Mutational analysis of a nanobody designed against a Halorhodospira Hpt protein

The target was an Hpt protein from Halorhodospira, or possibly one domain of it. The site was largely helical, with aliphatic side chains bordered by charged and polar residues.

Target sequence: MSDRPVIDLEELLDNIGRDEQLADMLLERIQQDLPVRLATLRDALDRGDPEAAHQVSHPIKGALASVRAVEARECARNLDDAARTGDLATARACLPGLEQAAERLEAAIKARRARTS

Starting nanobody (VHH, 123 residues): QLQLQESGPGLVKPSETLSLTCTVSGGPLFSPLYALSWIRQPPGKGLEWIGHIIGFRNPKYNPSLENRVTISVDTSKNQFSLKLSSVTAADTAVYYCARGDLLRWGDDDFDYRGQGTLVTVSS

Co-folded model of the target and the binder:
């Protein structure tokens, strides 16, 4: 199946008692927090500090998993794995993909909010 | 900093209801974005998850206990509670309350846990 959603909403809802209002609150928190965390991650990679990058990318991976952001989670996992082992070159190479996945996630959250407002 | 504190009777008679309260103080208050949990440790045994409540209204319980357990929240008092009915000696344990962030910006299931309170079920 090549049409995986940006957010696996059914899995997210199943994990939180199918509470749609709570799902929207979680997605809003990601929308508010993720841009700042990505900026911090970029700064750590620009400085060449893979330990600092790991300290930022690891929480990002966890939060994206929690909201079932499928593509963004995989991108964050790949970057976090590279940062954890000190592979700065690979971690830097992963960043554009993660940023693009985060943009698609942002768009999906905005589209959902528009439909439910 | 943020602290969780269990309170309630340390001795409960068989067939009665065990009732505990967890008070949250010293930091960010309740948010519906946290899972509020109860766990216990019987003497000489490992930790057992009792249940949690999410969004102040979405409880989930350990299947082995679910017909005897109620978890509820009182946001006005910054408290959540456990009621476990029809207790027996097997329910004697140290009971802990705990909080976890649903987004898991960290690895741990719980970011804060209380010190625990011993509840003994005895005649």

Residues are numbered sequentially along each chain, not by an antibody scheme, and all mutations were in the binder. Every structure and binding outcome below came from computation rather than measurement. At each step a script mutated the best design so far, termed the parent sequence.

Step 1. K60R and G106D altered binder residues in CDR2 and CDR3, neither in steady contact with the target. The pair was predicted to tighten binding and was carried forward. Arg60 grazed target Asn15, Asp106 stayed free, and binder Ile54 and Asn58 gained packing against target Ile16 and Gly17, respectively. CDR2 may therefore have become better seated.

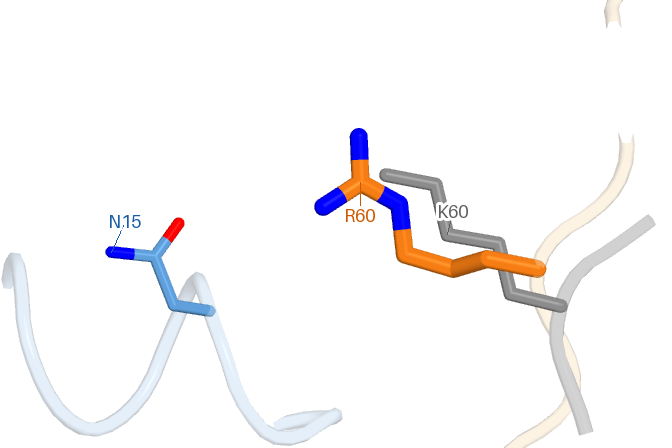
K60R near target Asn15, with the old side chain gray, the new one orange and target residues blue. Each close-up shows one of several predicted models, with close polar atoms joined by dashes; a bond that most other predictions lack is treated as absent in the text.

Step 2. I54T changed the CDR2 residue resting on target Ile16, and D107G removed a CDR3 side chain hydrogen-bonded to target His58. The variant was predicted to associate far less readily than the parent sequence and was discarded. No reliable binding mode emerged. Threonine may have been too small and polar to partner target Ile16, although the mutations were not separated.

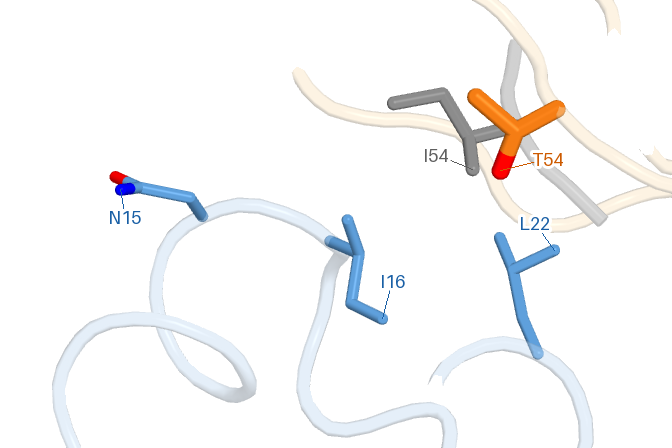
I54T with target Asn15, Ile16 and Leu22.

Step 3. P32L replaced a CDR1 proline lying against target Met25, and W105Q replaced a CDR3 tryptophan spanning target Ile30, Asp33, Arg37, Pro59 and Ala63. The variant was modelled as a severely compromised binder and was dropped. It could not be placed with confidence. This parent probably relied on the indole to cover a surface too broad for glutamine.

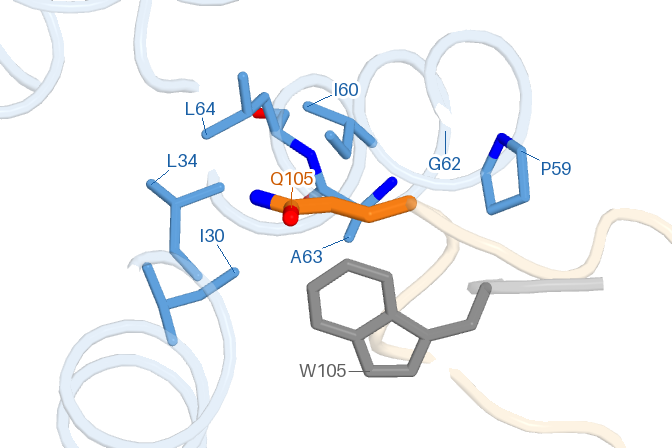
W105Q laid onto the parent's pose, with target residues including Ile30, Pro59 and Ala63.

Step 4. G55N, L103T and W105Y were combined. Binder Gly55 in CDR2 brushed target Leu22, and Trp105 covered the patch just described. Binder Leu103 in CDR3 lay against target Leu26, Arg29 and Ile30, with backbone hydrogen bonds to Ala63 and Ser66. Predicted binding declined sharply, and the parent was kept. No dependable complex was obtained, but shortening the leucine and shrinking the aromatic ring plausibly reduced hydrophobic burial.

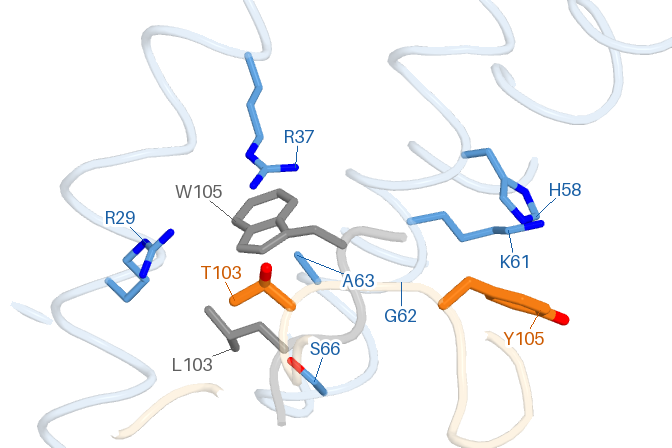
L103T and W105Y with target residues including Arg29, Arg37, Ala63 and Ser66.

Step 5. G55A, D101T and R104S changed, respectively, the glycine beside target Leu22, a CDR3 aspartate salt-bridged to target Arg29, and a CDR3 arginine skimming target Pro59, Gly62, Ala63 and Ser66. The set was predicted to leave binding much weaker and was rejected. The binder's placement was uncertain, so loss of the salt bridge was only a candidate explanation.

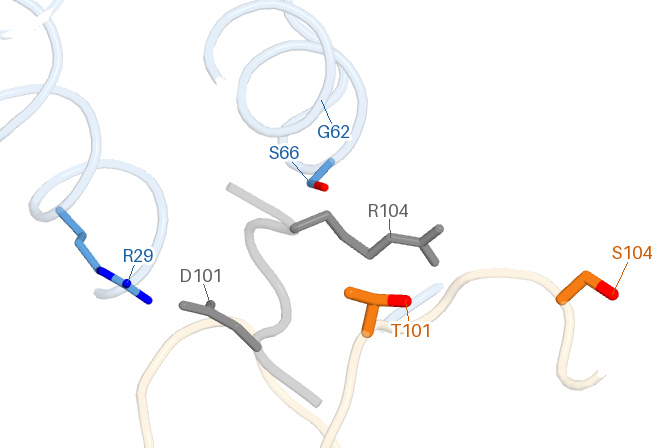
D101T and R104S laid onto the parent's pose, with target Arg29, Gly62 and Ser66.

Step 6. L33F, L102Q and R104L affected a CDR1 leucine on target Met25 and Leu26, a CDR3 leucine on target Leu22 and Leu26, and the lightly engaged binder Arg104. Computed association was far poorer, and the parent stood. No convincing pose was found. Glutamine may have suited the target's leucines poorly, and phenylalanine may have crowded the same helix.

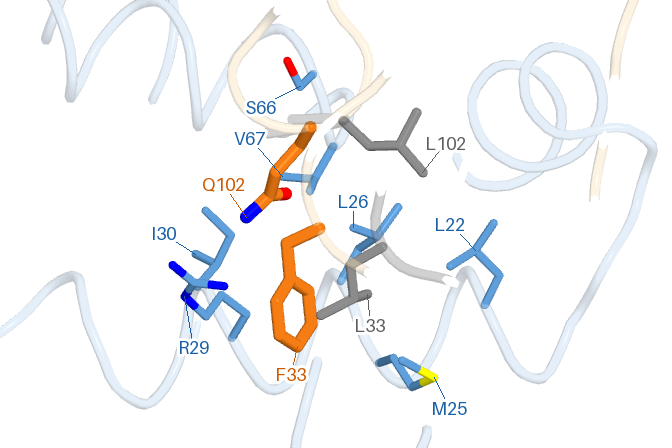
L33F and L102Q with target residues including Leu22, Met25 and Leu26.

Step 7. L33V shortened the residue on target Met25 and Leu26, R104K exchanged the arginine near target Pro59, and D107F replaced the partner of target His58. The variant was modelled as a weaker binder and was not retained. Val33 and Lys104 kept their predecessors' contacts, while Phe107 lay against target His58, Lys61 and Gly62. Binder Leu103 lost its backbone bond to target Ala63. These changes singled out no cause.

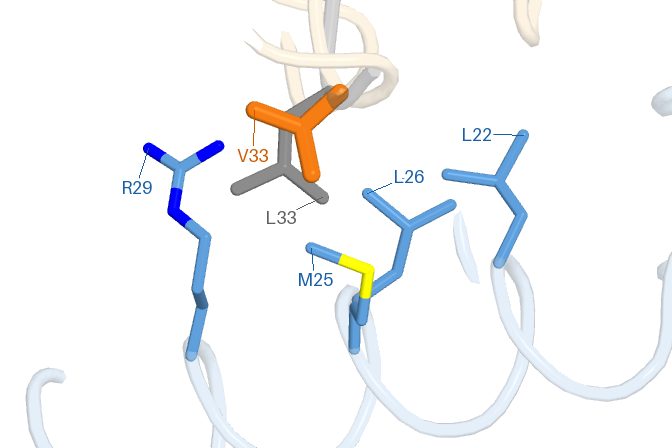
L33V with target Leu22, Met25, Leu26 and Arg29.

Step 8. P32R, L102V and R104S altered the proline on target Met25, the leucine on target Leu22 and Leu26, and the arginine near target Pro59. With these introduced, predicted binding fell steeply, leaving the parent in place. The complex could not be modelled reliably. Valine, being shorter and β-branched, may have failed to span the two target leucines.

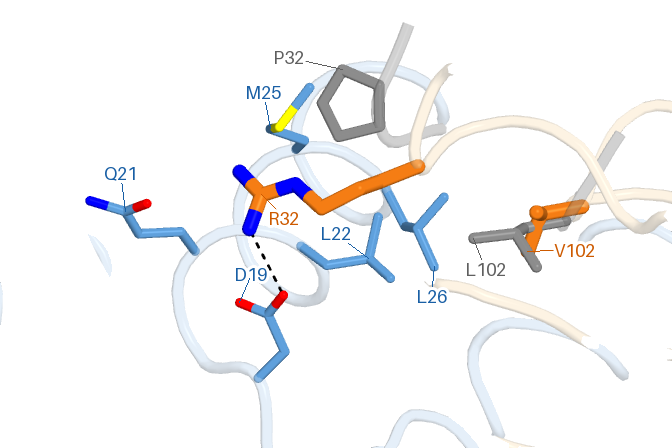
L102V and P32R with target Asp19, Gln21, Leu22, Met25 and Leu26.

Step 9. P32V and G55F changed the residues beside target Met25 and Leu22, and N58I replaced a CDR2 asparagine that touched target Gly17 and hydrogen-bonded to Asp19. Binding was predicted to be less tight, and the variant was set aside. Val32, Phe55 and Ile58 met target Met25, Asp19 and Ile16, respectively, and binder Arg104 settled against target Gly62. A nonpolar ring at position 55 may have crowded CDR2 or restricted its backbone.

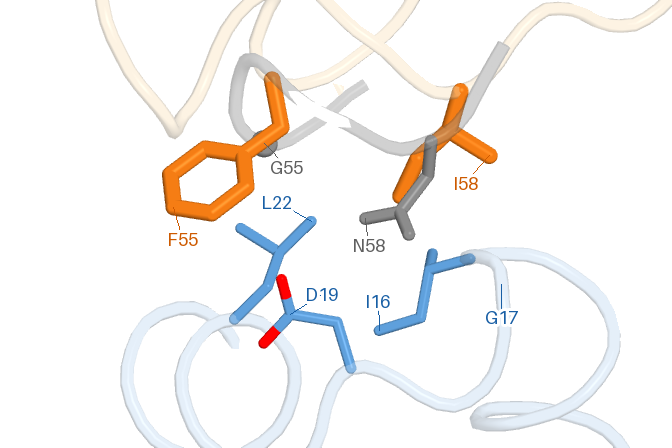
N58I and G55F with target Ile16, Gly17, Asp19 and Leu22.

Step 10. G55L and N58I altered the same CDR2 positions, near target Leu22 and Asp19, while L103N replaced the leucine on target Leu26, Arg29 and Ile30. The variant was expected to associate much less readily and was discarded. No trustworthy pose resulted. As with threonine in step 4, a polar residue at position 103 probably matched its hydrophobic surroundings poorly, though the CDR2 mutations could have contributed.

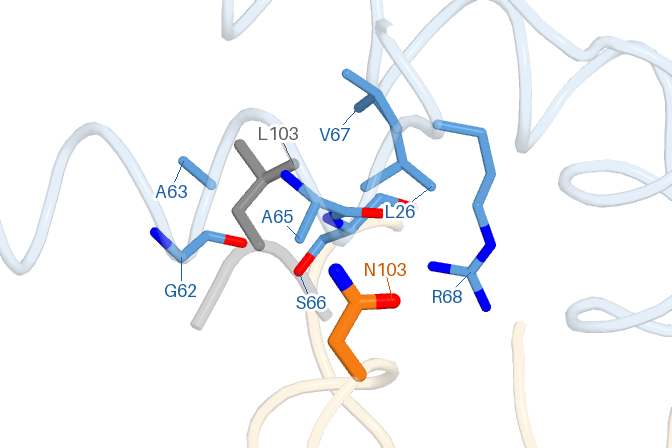
L103N laid onto the parent's pose, with target residues including Leu26, Ala63 and Ser66.

Step 11. N58F, R104Y and D107G replaced the asparagine bonded to target Asp19, the arginine skimming target Pro59 and Ala63, and the aspartate bonded to target His58. The variant was modelled as an improved binder and became the parent sequence. Tyr104 hydrogen-bonded to target Asp33 and Arg37 and packed against Arg37, Pro59 and Ala63. Phe58 lay on target Gly17 and Asp19, while Gly107 made no steady contact. Binder Trp105 withdrew from target Ile30 and Asp33, and binder Leu103 exchanged its backbone bond to target Ala63 for packing. Tyrosine, offering both a ring and a hydroxyl, plausibly suited this mixed surface, but its contribution was not isolated.

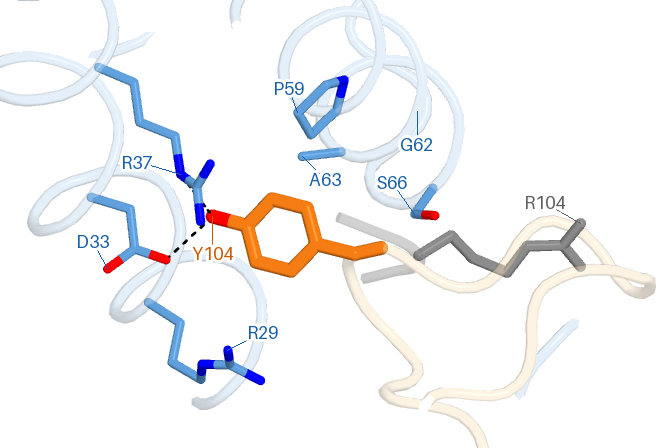
R104Y with target residues including Asp33, Arg37, Pro59 and Ala63.

Step 12. P28S and S31D changed CDR1 residues without steady target contacts, and W105R replaced a tryptophan that now only grazed target Ser66. On their introduction predicted binding declined, and the parent was kept. Ser28 and Asp31 remained unengaged, and Arg105 brushed target Gly62. The contacts did not explain the result.

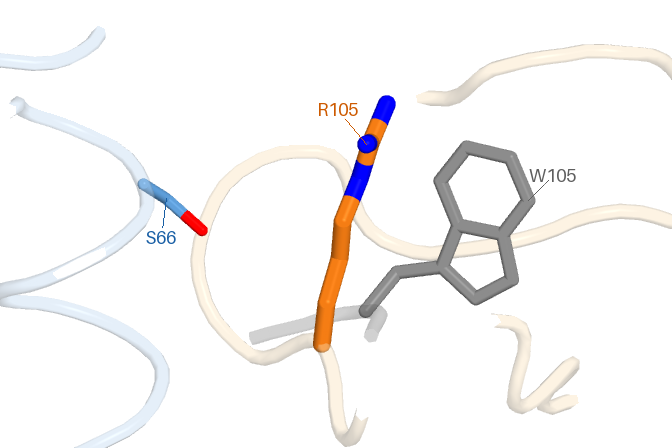
W105R near target Ser66.

Step 13. L33V shortened the leucine on target Met25, Leu26 and Arg29, D101S removed the carboxylate paired with target Arg29, and Y104R replaced the tyrosine bonded to target Asp33 and Arg37. The set was predicted to loosen binding greatly and was rejected. No binding mode was well defined. Removing an acid and adding a base near the target's arginines was probably unfavorable, as was losing the ring.

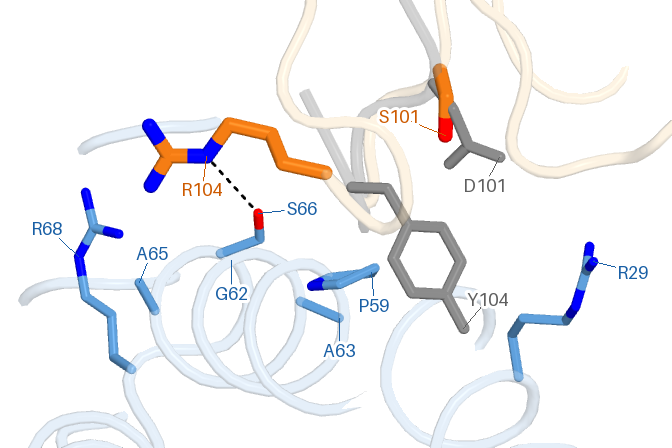
Y104R and D101S with target residues including Arg29, Pro59 and Ala63.

Step 14. R60K replaced an arginine now hydrogen-bonded to the backbone of target Asp14, L102V shortened the leucine on target Leu22 and Leu26, and Y104G removed the ring on target Arg37, Pro59 and Ala63. Predicted association was far weaker, and the parent stood. Lys60 sat near the like charge of target Arg68, Val102 retained only target Leu26, and Gly104 scarcely reached target Pro59. Binder Trp105 returned to target Ile30 and Asp33, and binder Leu103 regained its backbone bond to target Ala63, apparently without offsetting the losses.

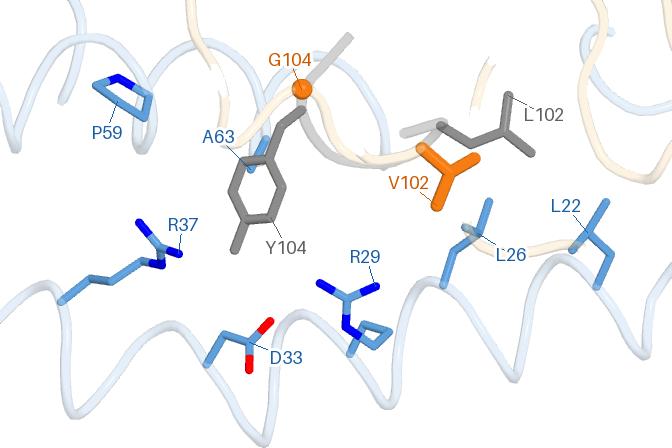
Y104G and L102V with target residues including Leu22, Leu26, Asp33 and Arg37.

Step 15. P32S, G55H and F58Y changed the proline on target Met25, the glycine near target Leu22, and the phenylalanine on target Gly17 and Asp19. The variant was modelled as a much poorer binder and was dropped. Ser32 only skimmed target Leu22 and Met25, His55 rested on Met25, and Tyr58 hydrogen-bonded to target Asp19 but left Gly17. A side chain at position 55 may again have disturbed CDR2.

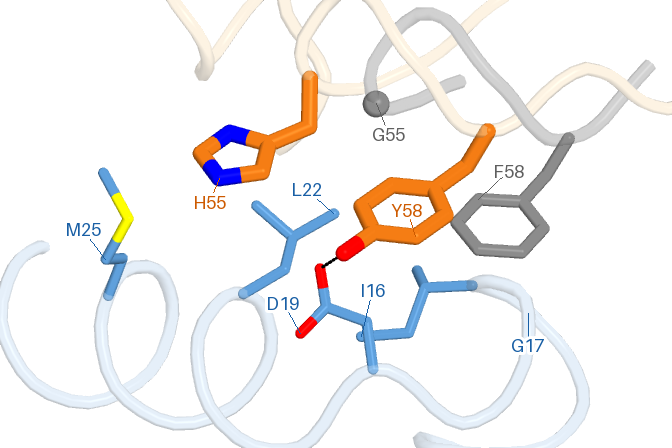
F58Y and G55H with target Ile16, Gly17, Asp19, Leu22 and Met25.

Step 16. P28S, L29V and P32K all lay in CDR1, and of the old residues only Pro32 had a steady partner, target Met25. When they were introduced, predicted binding improved, and all were carried forward. Lys32 formed a salt bridge with target Asp19, whereas Ser28 and Val29 stayed off the interface. The new charge pair was the likeliest reason, although effects on loop shape were not excluded.

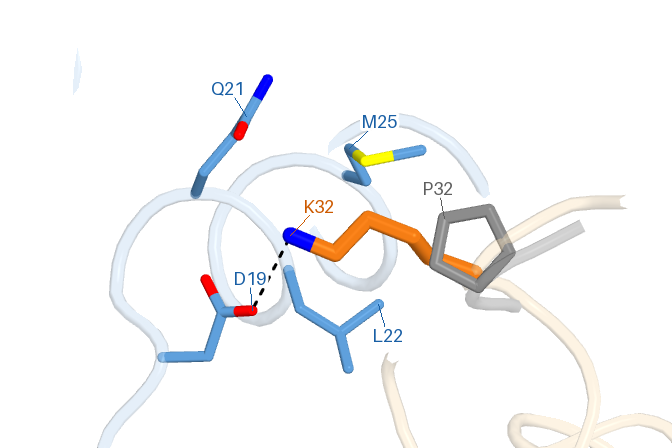
P32K with target Asp19, Gln21, Leu22 and Met25.

Step 17. K32T, L33Y and F58M replaced the lysine paired with target Asp19, the leucine on target Met25 and Leu26, and the phenylalanine now on target Ile16 and Gly17. Binding was predicted to be far less tight, and the parent was retained. The binder shifted, placing Thr32 on target Met25 and Tyr33 on target Arg29, with Met58 disengaged. Binder Ile54 moved from target Ile16 to Leu22, and binder Leu102 lost its backbone bond to target Ser66. Losing both the salt bridge and the CDR2 ring probably loosened this edge of the interface.

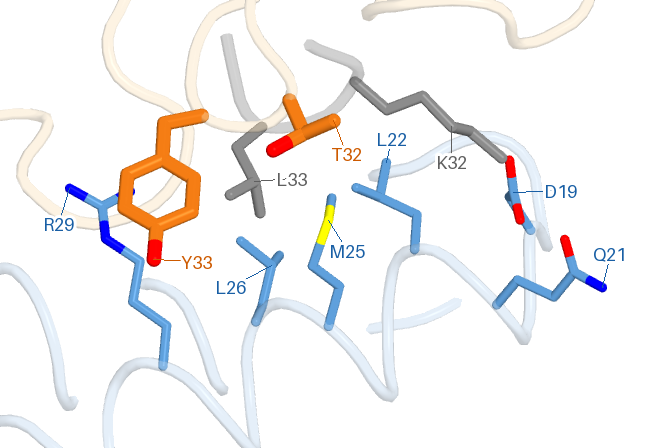
L33Y and K32T with target residues including Asp19, Met25, Leu26 and Arg29.

Step 18. F58S removed the ring on target Ile16 and Gly17, L103M changed the leucine on target Arg29, Ile30 and Ala63, and Y104W enlarged the residue bonded to target Asp33 and Arg37. The variant was computed to associate far less readily and was discarded. Its orientation was unresolved. Tryptophan lacks tyrosine's hydroxyl and methionine lacks leucine's branching, so hydrophobic character alone may have been insufficient, though the serine could also have been responsible.

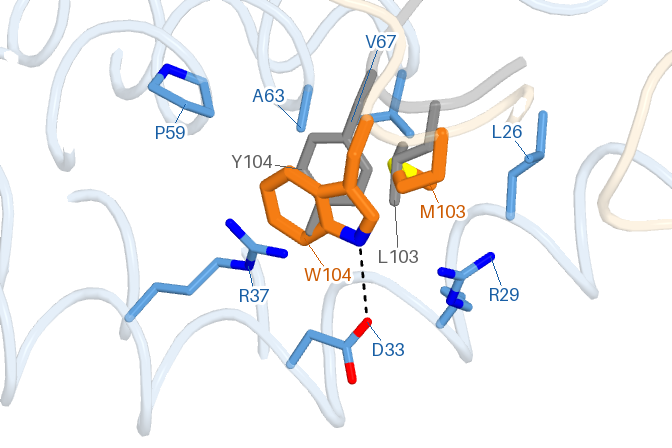
L103M and Y104W with target residues including Arg29, Asp33, Arg37 and Ala63.

Step 19. A35S in CDR1, P59T in CDR2 and W105R in CDR3 changed binder residues that had no steady target contact in the parent. The variant was modelled as an improved binder and was adopted. Ser35 and Thr59 remained unengaged, Arg105 brushed target Gly62 and Ser66, and binder Asp106 gained a hydrogen bond and packing with target His58. The benefit may have come indirectly, through repositioning of CDR3.

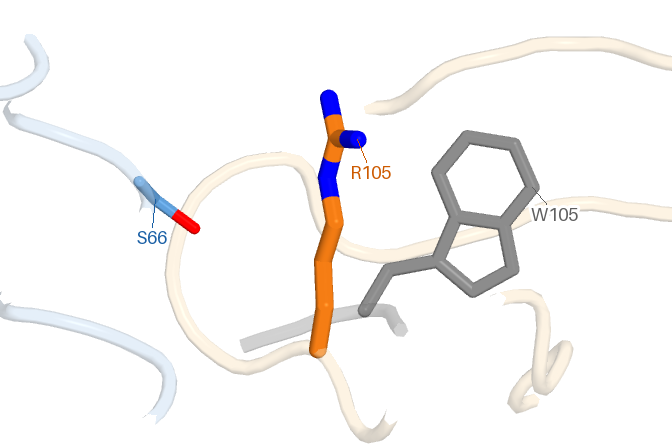
W105R beside target Ser66.

The step 19 variant was the best design overall, with a confidently modelled interface and far better predicted binding than the start. It carried P28S, L29V, P32K, A35S, N58F, P59T, K60R, R104Y, W105R, G106D and D107G.

Final sequence: QLQLQESGPGLVKPSETLSLTCTVSGGSVFSKLYSLSWIRQPPGKGLEWIGHIIGFRFTRYNPSLENRVTISVDTSKNQFSLKLSSVTAADTAVYYCARGDLLYRDGDDFDYRGQGTLVTVSS

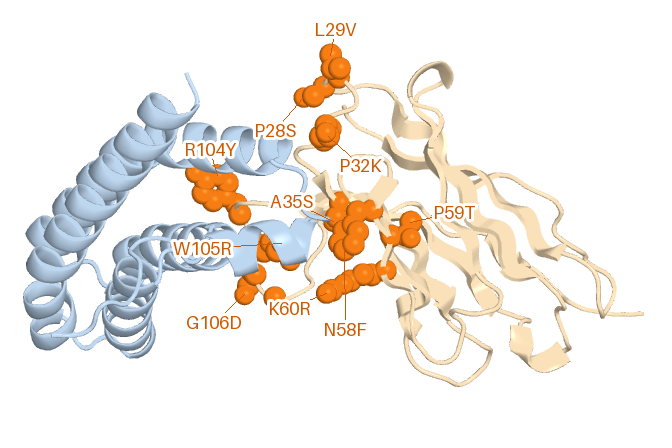
The final complex, with the target pale blue, the binder pale orange and side chains differing from the start as orange spheres.

The predictions favored an interface centered on binder residues 101 to 104 of CDR3. Aspartate at 101 paired with target Arg29. Leucines at 102 and 103 covered target Leu22, Arg29, Ile30 and Ala63 while their backbones bonded to Ser66. Tyrosine at 104 combined packing on target Pro59 and Ala63 with hydrogen bonds to Asp33 and Arg37, and once it was present, tryptophan at 105 was dispensable. Around this core, the favored binder offered lysine at 32 to target Asp19, leucine at 33 to target Met25, isoleucine at 54 and phenylalanine at 58 to the target's Asn15–Gly17 segment, and aspartate at 106 to target His58.

Because mutations always came in groups, the features to avoid were inferred from recurrence. Predicted binding fell in every variant that replaced binder Leu33, Gly55, Asp101, Leu102, Leu103 or, once installed, Tyr104. Aspartate at binder position 31 was also suspect, since both of its companion mutations later appeared in improved variants. Above all, the predictions favored keeping glycine in CDR2, an acid opposite target Arg29 and a tyrosine beside target Asp33 and Arg37, and avoiding shorter or polar substitutes for the central leucines.